The target is an Asp23 family protein (cell envelope-related function) from Micrococcus terreus.

Target sequence: MTVTVDTPPLTSVDISSAWTTRMGRLARSASRAALVLPGVDAAEVQITGSPSAPVLHVDCAVRGADALDRVTERVTLSIVHSLEELIGVGFAERHITVRHVQLAC

Starting minibinder sequence: SNPHKSLNALFVKKIKKSKDGDDDDDEYLVNIETSEGGKVKKEVVRIKGMKKLRRFFREFVKEFPDERRSKIEDMLDAHLEYLQ

Computed backbone of the complex, before any changes:
């Protein structure tokens, strides 16, 4: 029972190290896949959480005339669907941020 | 190459059915979604062996215009790193 303690989790280092490493590699491949999408200028993907309840973080910078909600939908359908097929479990949480880049050098 | 063709998604899954652990005996499922002229195509390709997977990727890149190939190659290289 850990409800009453202010101390850090009992074993913060050793659990899921292999899973965390594998998710880091998968997230890097997903960020590269996002860069292939038309208009995506930068993309960062992270997968956190646990093997049974993974959490997805996506941060994309886009250029072009498309509305951000259309680009967000395209990124979501492409990235989320493919990652859930690869992991074999759905994401417990999805945090997707898409914004326009300013073209000022 | 087709200037109207775009890559929407590509992901590779290793199927661990080989008993001897040789990566040329492993099998891979490549999931591909492309669009061309507004028409979406989804494919699943089964490839046996890492050498054949690398060859498939090399030929696959040629289906896209030259200006897109560098990003697709970077993506494919990252997928190969993930599989290893």
């Amino acid at each position: 029972m850990t409800v009453t303690v202010d101390t850090p989790p009992l074993t913060s280092v050793d659990i899921s190290s292999a899973w965390t490493t594998r998710m880091g590699r998968l997230a890097r491949s997903a960020s590269r896949a996002a860069l292939v999408l038309p208009g995506v200028d930068a993309a960062e993907v992270q997968i956190t959480g646990s093997p049974s309840a993974p959490v997805l973080h996506v941060d994309c910078a886009v250029r072009g005339a498309d509305a951000l909600d259309r680009v967000t939908e395209r990124v979501t359908l492409s990235i989320v669907h493919s990652l859930e097929e690869l992991i074999g479990v759905g994401f417990a949480e999805r945090h997707i941020t898409v914004r326009h880049v300013q073209l000022a050098c | 190459s087709n200037p109207h063709k775009s890559l929407n998604a590509l992901f590779v899954k290793k199927i661990k059915k080989s008993k001897d652990g040789d990566d040329d005996d492993d099998e891979y499922l490549v999931n591909i979604e492309t669009s061309e002229g507004g028409k979406v195509k989804k494919e699943v390709v089964r490839i046996k062996g890492m050498k054949k997977l690398r060859r498939f990727f090399r030929e696959f890149v040629k289906e896209f215009p030259d200006e897109r190939r560098s990003k697709i190659e970077d993506m494919l290289d990252a997928h190969l790193e993930y599989l290893q």

All structures and binding outcomes described here come from prediction, and none has been measured.

Round 1 mutates Glu81 to Ala in helix 2 of the binder, where the glutamate forms a salt bridge with target Arg28. The variant is predicted to bind far less tightly than the starting design, which serves as the reference until a variant improves on it. No reliable binding mode emerges, suggesting that this charge pair helps hold the helix in place.

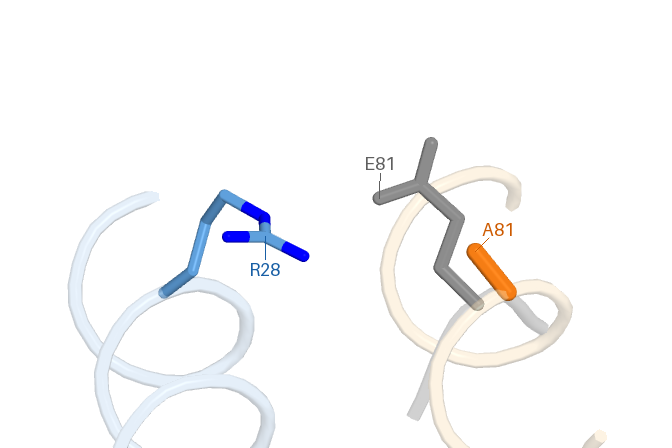
Glu81 to Ala, overlaid on the reference pose near target Arg28, with the old side chain gray, the new one orange and the target's residues blue. Throughout, dashed lines are the polar contacts of just the one model drawn; the description keeps to bonds found in a majority of the models.

Round 2 combines Met75 to Leu with Tyr82 to Phe in helix 2. Met75 lies against target Arg32, Ala33 and Val36, while Tyr82 hydrogen-bonds to target Arg22 and rests against Arg22, Arg25 and Leu26. In the prediction, this binder greatly underperforms the reference. Its placement is uncertain, and either the branched leucine or the missing hydroxyl could be responsible.

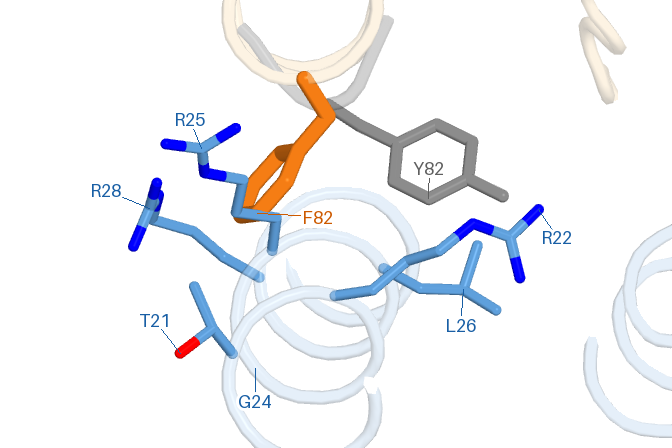
Tyr82 to Phe, overlaid on the reference pose near target Arg22, Arg25 and Leu26.

Round 3 changes Asn8 to Leu in binder strand 1, where the asparagine has a backbone hydrogen bond with target Ser78. Set against the reference, the variant is a stronger predicted binder and takes its place. Leu8 contacts target Arg74, which also gains a salt bridge with binder Glu33. The leucine may support the arginine's aliphatic stem, positioning its charged tip for the glutamate.

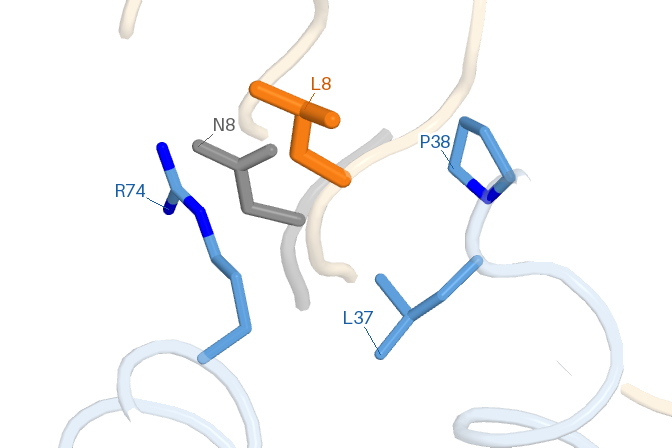
Asn8 to Leu, with target Leu37, Pro38 and Arg74.

Round 4 mutates Ala78 to Asn in helix 2, where the alanine sits against target Ser29. The modelled complex is much less tight than that of the reference. The binder cannot be placed with confidence, plausibly because a larger, polar side chain fits poorly where the two helices approach closely.

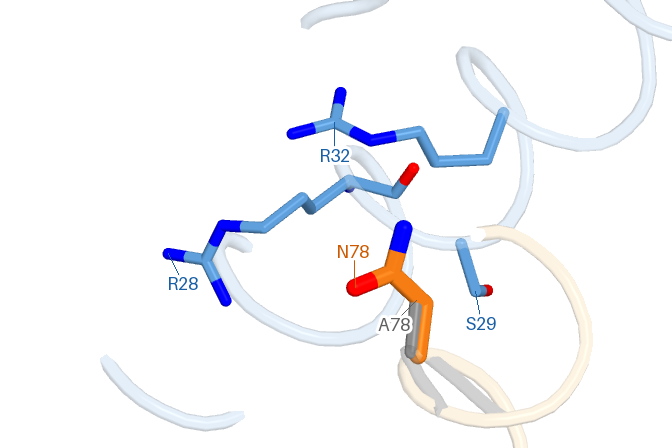
Ala78 to Asn, overlaid on the reference pose near target Arg28, Ser29 and Arg32.

Round 5 changes Leu8 to His, replacing the strand 1 side chain that contacts target Arg74. The binder is predicted to underperform the reference, so Leu8 stays. His8 recovers the backbone hydrogen bond with target Ser78, but the salt bridge from binder Glu33 to Arg74 disappears. Histidine thus resembles the original asparagine and may be too polar to support the arginine's stem.

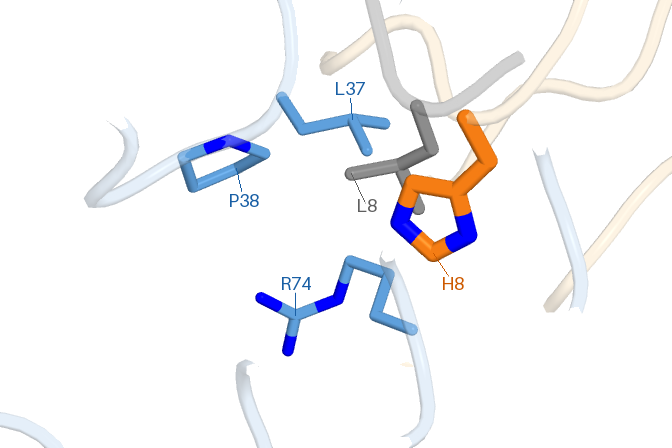
Leu8 to His, with target Leu37, Pro38 and Arg74.

Round 6 pairs Val12 to Asn in strand 1 with Lys71 to Leu in helix 2. Val12 only grazes target Leu86, and Lys71 lightly brushes target Leu35, Val36 and Val40. Compared with the reference, the variant is a far weaker binder in the prediction. It has no dependable pose, and the slight original contacts do not explain so large a loss.

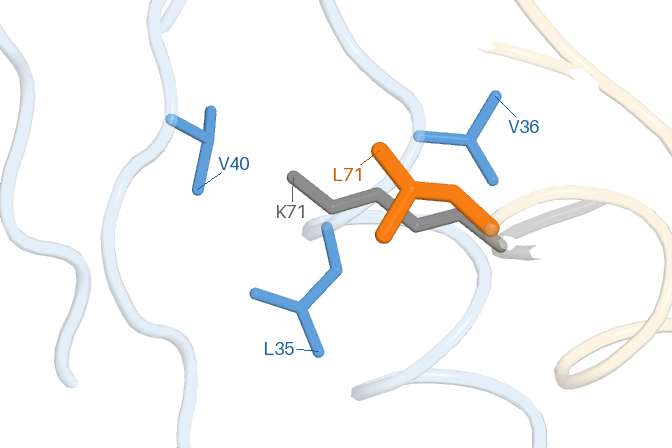
Lys71 to Leu, overlaid on the reference pose near target Leu35, Val36 and Val40.

Round 7 mutates Met75 to Gln, at the helix 2 position that covers target Arg32, Ala33 and Val36. The variant is expected to bind far less tightly than the reference. No well-defined complex results. Glutamine is close to methionine in length, so the likely problem is a polar amide on a largely nonpolar patch.

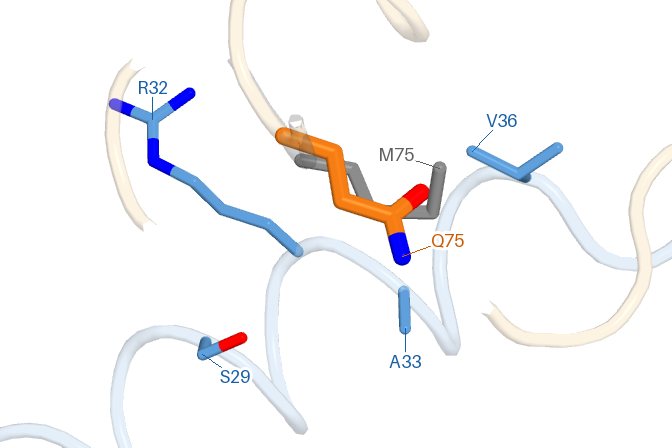
Met75 to Gln, with target Ser29, Arg32, Ala33 and Val36.

Round 8 introduces Phe11 to Tyr in strand 1 and Tyr82 to His in helix 2. In the reference, Phe11 meets target Ser82 and Glu85, and binder Tyr82 meets target Arg22, Leu26 and Leu86. The binder is computed to underperform the reference by a wide margin. Its position on the target is unresolved. Both mutations make a contacting ring more polar, which may hinder burial, but their effects cannot be separated.

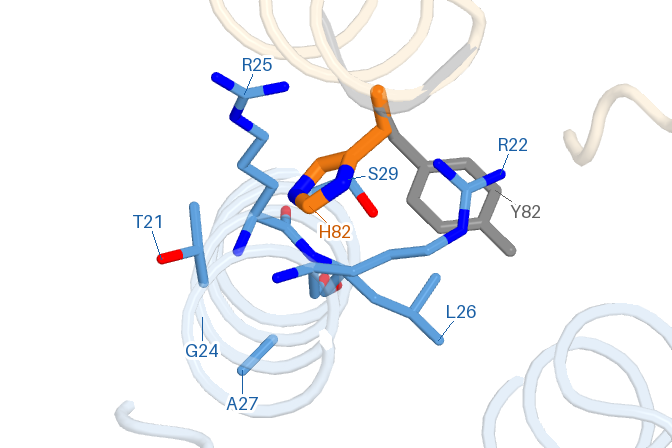
Tyr82 to His, overlaid on the reference pose near target Arg22, Arg25, Leu26 and Ser29.

Round 9 combines Ser6 to Tyr in strand 1 with Lys71 to Arg in helix 2. Ser6 scarcely reaches target Pro38, and Lys71 has only marginal contact with target Leu35, Val36 and Val40. The variant is a stronger predicted binder than the reference, and both mutations are carried forward. Tyr6 rests on Pro38, a commonly favorable pairing of rings. Arg71 leans on Leu35 and hydrogen-bonds to the backbone of Leu35 and Val40. Either mutation could supply the gain.

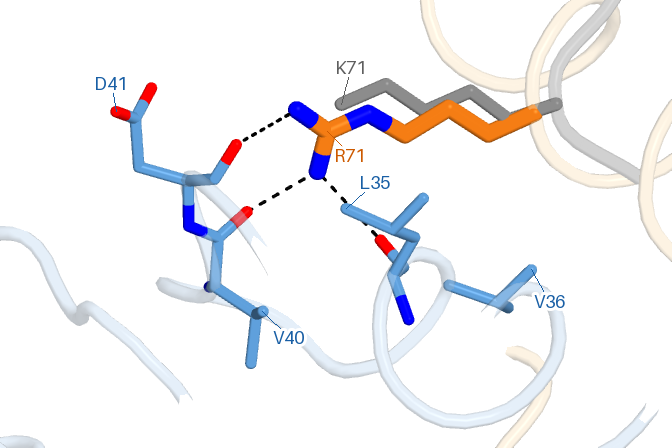
Lys71 to Arg, with target Leu35, Val36, Val40 and Asp41.

Round 10 changes His79 to Phe and Glu81 to Ala in helix 2. His79 just skims target Ser29, while Glu81 pairs with target Arg28. The predicted complex is far less tight than that of the reference. Phe79 settles against Ser29, and binder Ala78 gains a backbone hydrogen bond with the same serine. However, Ala81 only grazes target Arg25, and binder Phe11 loses contact with target Glu85. Given round 1, the missing salt bridge is the likeliest cause, although Phe79 may contribute.

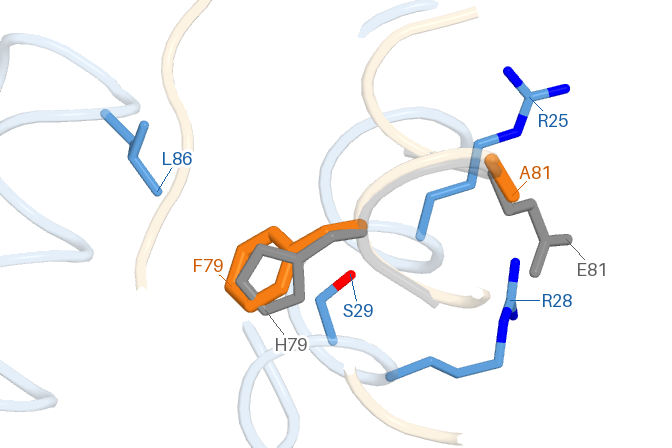
His79 to Phe and Glu81 to Ala, with target Arg25, Arg28, Ser29 and Leu86.

Round 11 mutates Leu8 to Tyr and Val12 to Ala in strand 1. Leu8 contacts target Arg74, and Val12 lies at the fringe of target Leu86. The binder is predicted to outperform the reference greatly and replaces it. Tyr8 keeps the Arg74 contact, and Ala12 remains marginal. Elsewhere on the binder, Ala9 now meets target Ser78, Glu33 hydrogen-bonds to that serine, and Lys13 forms a salt bridge with target Glu85. Together, the mutations may seat the strands more closely along this target helix.

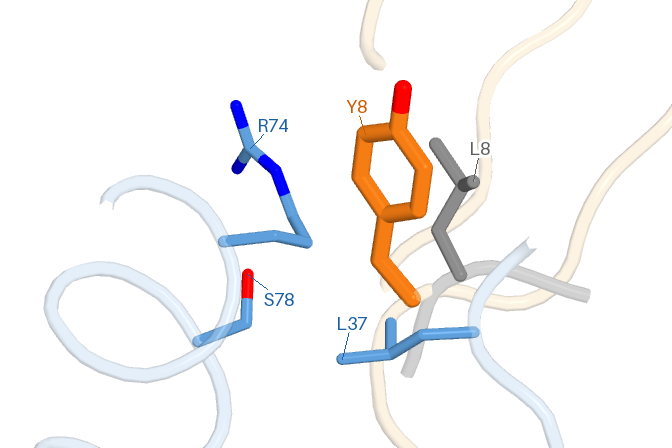
Leu8 to Tyr, with target Leu37, Arg74 and Ser78.

Round 12 makes two reversions, Ala12 to Val and Arg71 to Lys. Ala12 hardly reaches target Leu86, whereas Arg71 hydrogen-bonds to the backbone of target Leu35 and Val40. Set against the reference, the variant is a roughly equivalent predicted binder and is not adopted. Val12 and Lys71 both make only faint contacts. Unless the reversions offset each other, neither Ala12 nor the Arg71 hydrogen bonds matter much, which points indirectly to Tyr6 and Tyr8 as sources of the earlier gains.

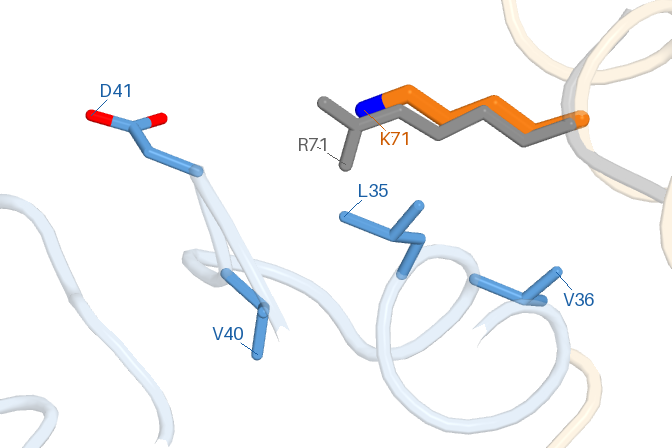
Arg71 to Lys, with target Leu35, Val36, Val40 and Asp41.

Round 13 changes Gln84 to Asp at the binder's C-terminus, which has only glancing contact with target Arg25. The variant is modelled to bind about as tightly as the reference, which is retained. Asp84 is just as peripheral and forms no salt bridge, probably because a charge on an exposed chain end remains mostly in water.

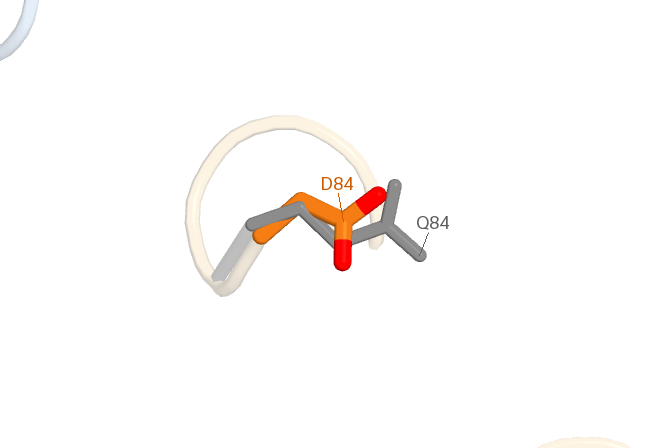
Gln84 to Asp, with no target residue near enough to be drawn.

Round 14 mutates Lys13 to His in strand 1, where the lysine forms the salt bridge with target Glu85. In the prediction, the binder performs much like the reference, and Lys13 is kept. His13 lies against target Leu86 instead, while binder His79 loses its contact with that leucine. The new contact may compensate for those lost, or the salt bridge may contribute little.

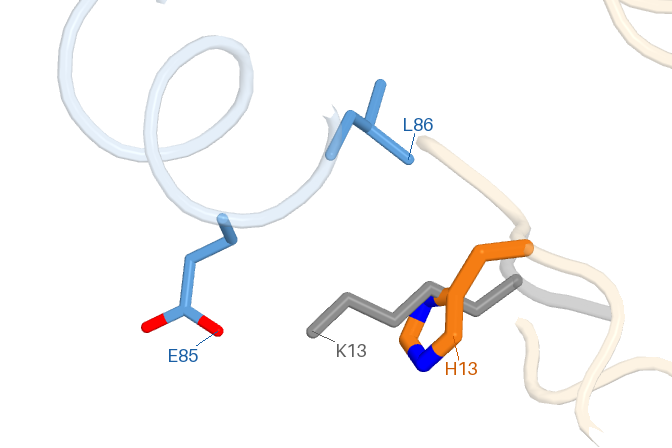
Lys13 to His, with target Glu85 and Leu86.

Round 15 combines Ala78 to Thr with Tyr82 to Glu in helix 2. Ala78 adjoins target Ser29. Tyr82 contacts target Arg22, Arg25, Leu26 and Leu86 and has a backbone hydrogen bond with Arg22. Relative to the reference, the variant is a far weaker predicted binder. Thr78 keeps the Ser29 contact and hydrogen-bonds to target Arg32, but Glu82 retains only Arg25. Binder Tyr8 gains target Pro38, while binder Ala9, Phe11 and His79 lose target Ser78, Glu85 and Leu86, respectively. Despite the nearby arginines, a carboxylate seems a poor substitute for the broad ring, though the bulkier Thr78 may also shift the interface.

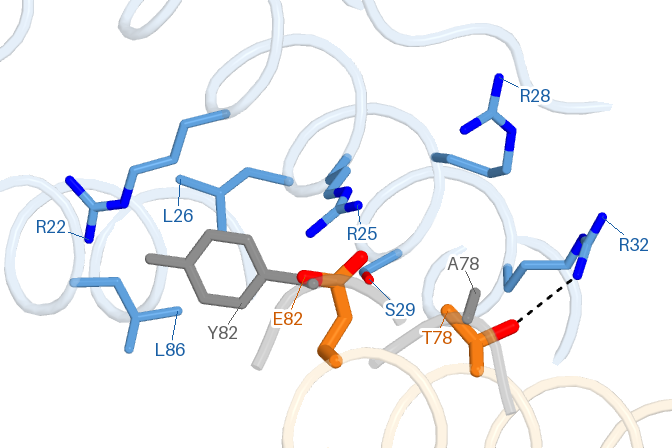
Tyr82 to Glu and Ala78 to Thr, with target Arg22, Arg25, Leu26, Ser29, Arg32 and Leu86.

Round 16 introduces Arg71 to Leu and Met75 to Leu in helix 2. Arg71 engages the backbone of target Leu35 and Val40, and Met75 lies over target Arg32 and Ala33. The computed complex is much less tight than that of the reference. No trustworthy pose is found. Each leucine has appeared in an earlier unfavorable pair, so either may fit poorly, but neither is tested alone.

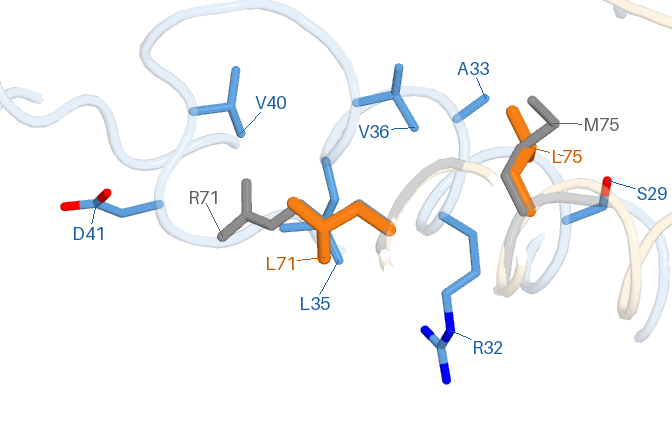
Arg71 to Leu and Met75 to Leu, overlaid on the reference pose near target Arg32, Ala33, Leu35, Val36 and Val40.

Round 17 changes Met75 to Ala and His79 to Gln in helix 2. Met75 contacts target Arg32 and Ala33, while His79 hydrogen-bonds to target Ser29 and touches Leu86. The binder is predicted to perform about like the reference, which stays. Ala75 still meets Arg32, and Gln79 preserves the hydrogen bond. Binder Phe11 exchanges target Glu85 for Ala30, Ala33 and Ile79, while binder Lys13 loses its salt bridge and Tyr82 loses target Leu86. Phe11 may fill space opened by the mutations, which could explain why alanine is tolerated here although the variants with Gln75 or Leu75 fare poorly.

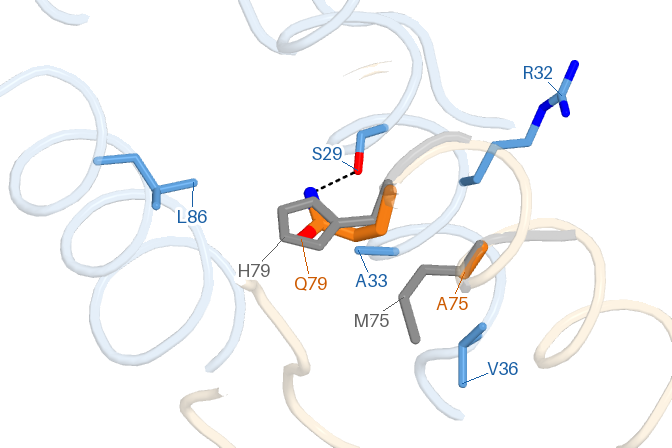
Met75 to Ala and His79 to Gln, with target Ser29, Arg32, Ala33, Val36 and Leu86.

The best design overall is that of round 11, which differs from the start by Ser6 to Tyr, Asn8 to Tyr, Val12 to Ala and Lys71 to Arg. It has a confidently modelled interface and is predicted to bind far more strongly than the starting design.

Final sequence: SNPHKYLYALFAKKIKKSKDGDDDDDEYLVNIETSEGGKVKKEVVRIKGMKKLRRFFREFVKEFPDERRSRIEDMLDAHLEYLQ

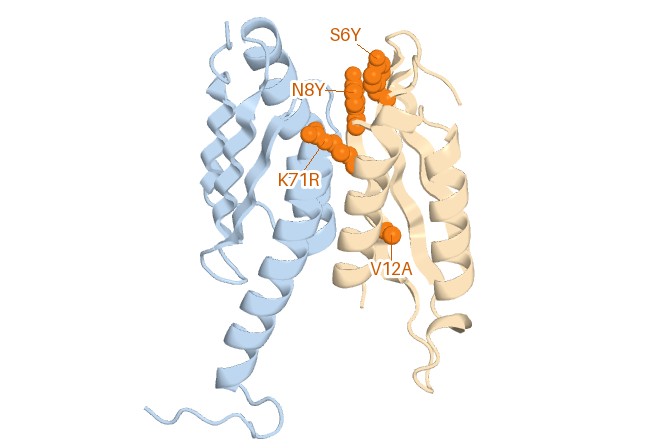
The whole final complex, with the target pale blue, the binder pale orange and the side chains that differ from the start as orange spheres.

The predictions favor a binder that engages this target through both helix 2 and strand 1. On the helix, they favor an acidic residue at position 81 for target Arg28, a small one at 78 opposite target Ser29, and tyrosine at 82 across target Arg22, Arg25, Leu26 and Leu86. Methionine suits position 75 over target Arg32 and Ala33, although alanine is tolerated alongside Gln79, which shares the ability of His79 to hydrogen-bond to Ser29. Binder Leu7 and Ile72 cover target Val36 but are untested.

On the strand, where the gains appear to arise, the predictions favor large side chains with ample nonpolar surface: tyrosine or, less so, leucine at position 8 against target Arg74, with binder Glu33 supplying the countercharge, and probably tyrosine at 6 against target Pro38. Binder Phe11 contributes a ring beside target Ser82 and Leu86, while positions 13 and 84 tolerate the substitutions tried.

The predictions argue directly against Ala81, Asn78, Gln75 and His8 in the binder. On the less certain evidence of paired mutations, they also disfavor leucine at 71 or 75, more polar residues at 11 or 12, and replacing Tyr82 with Phe, His or Glu.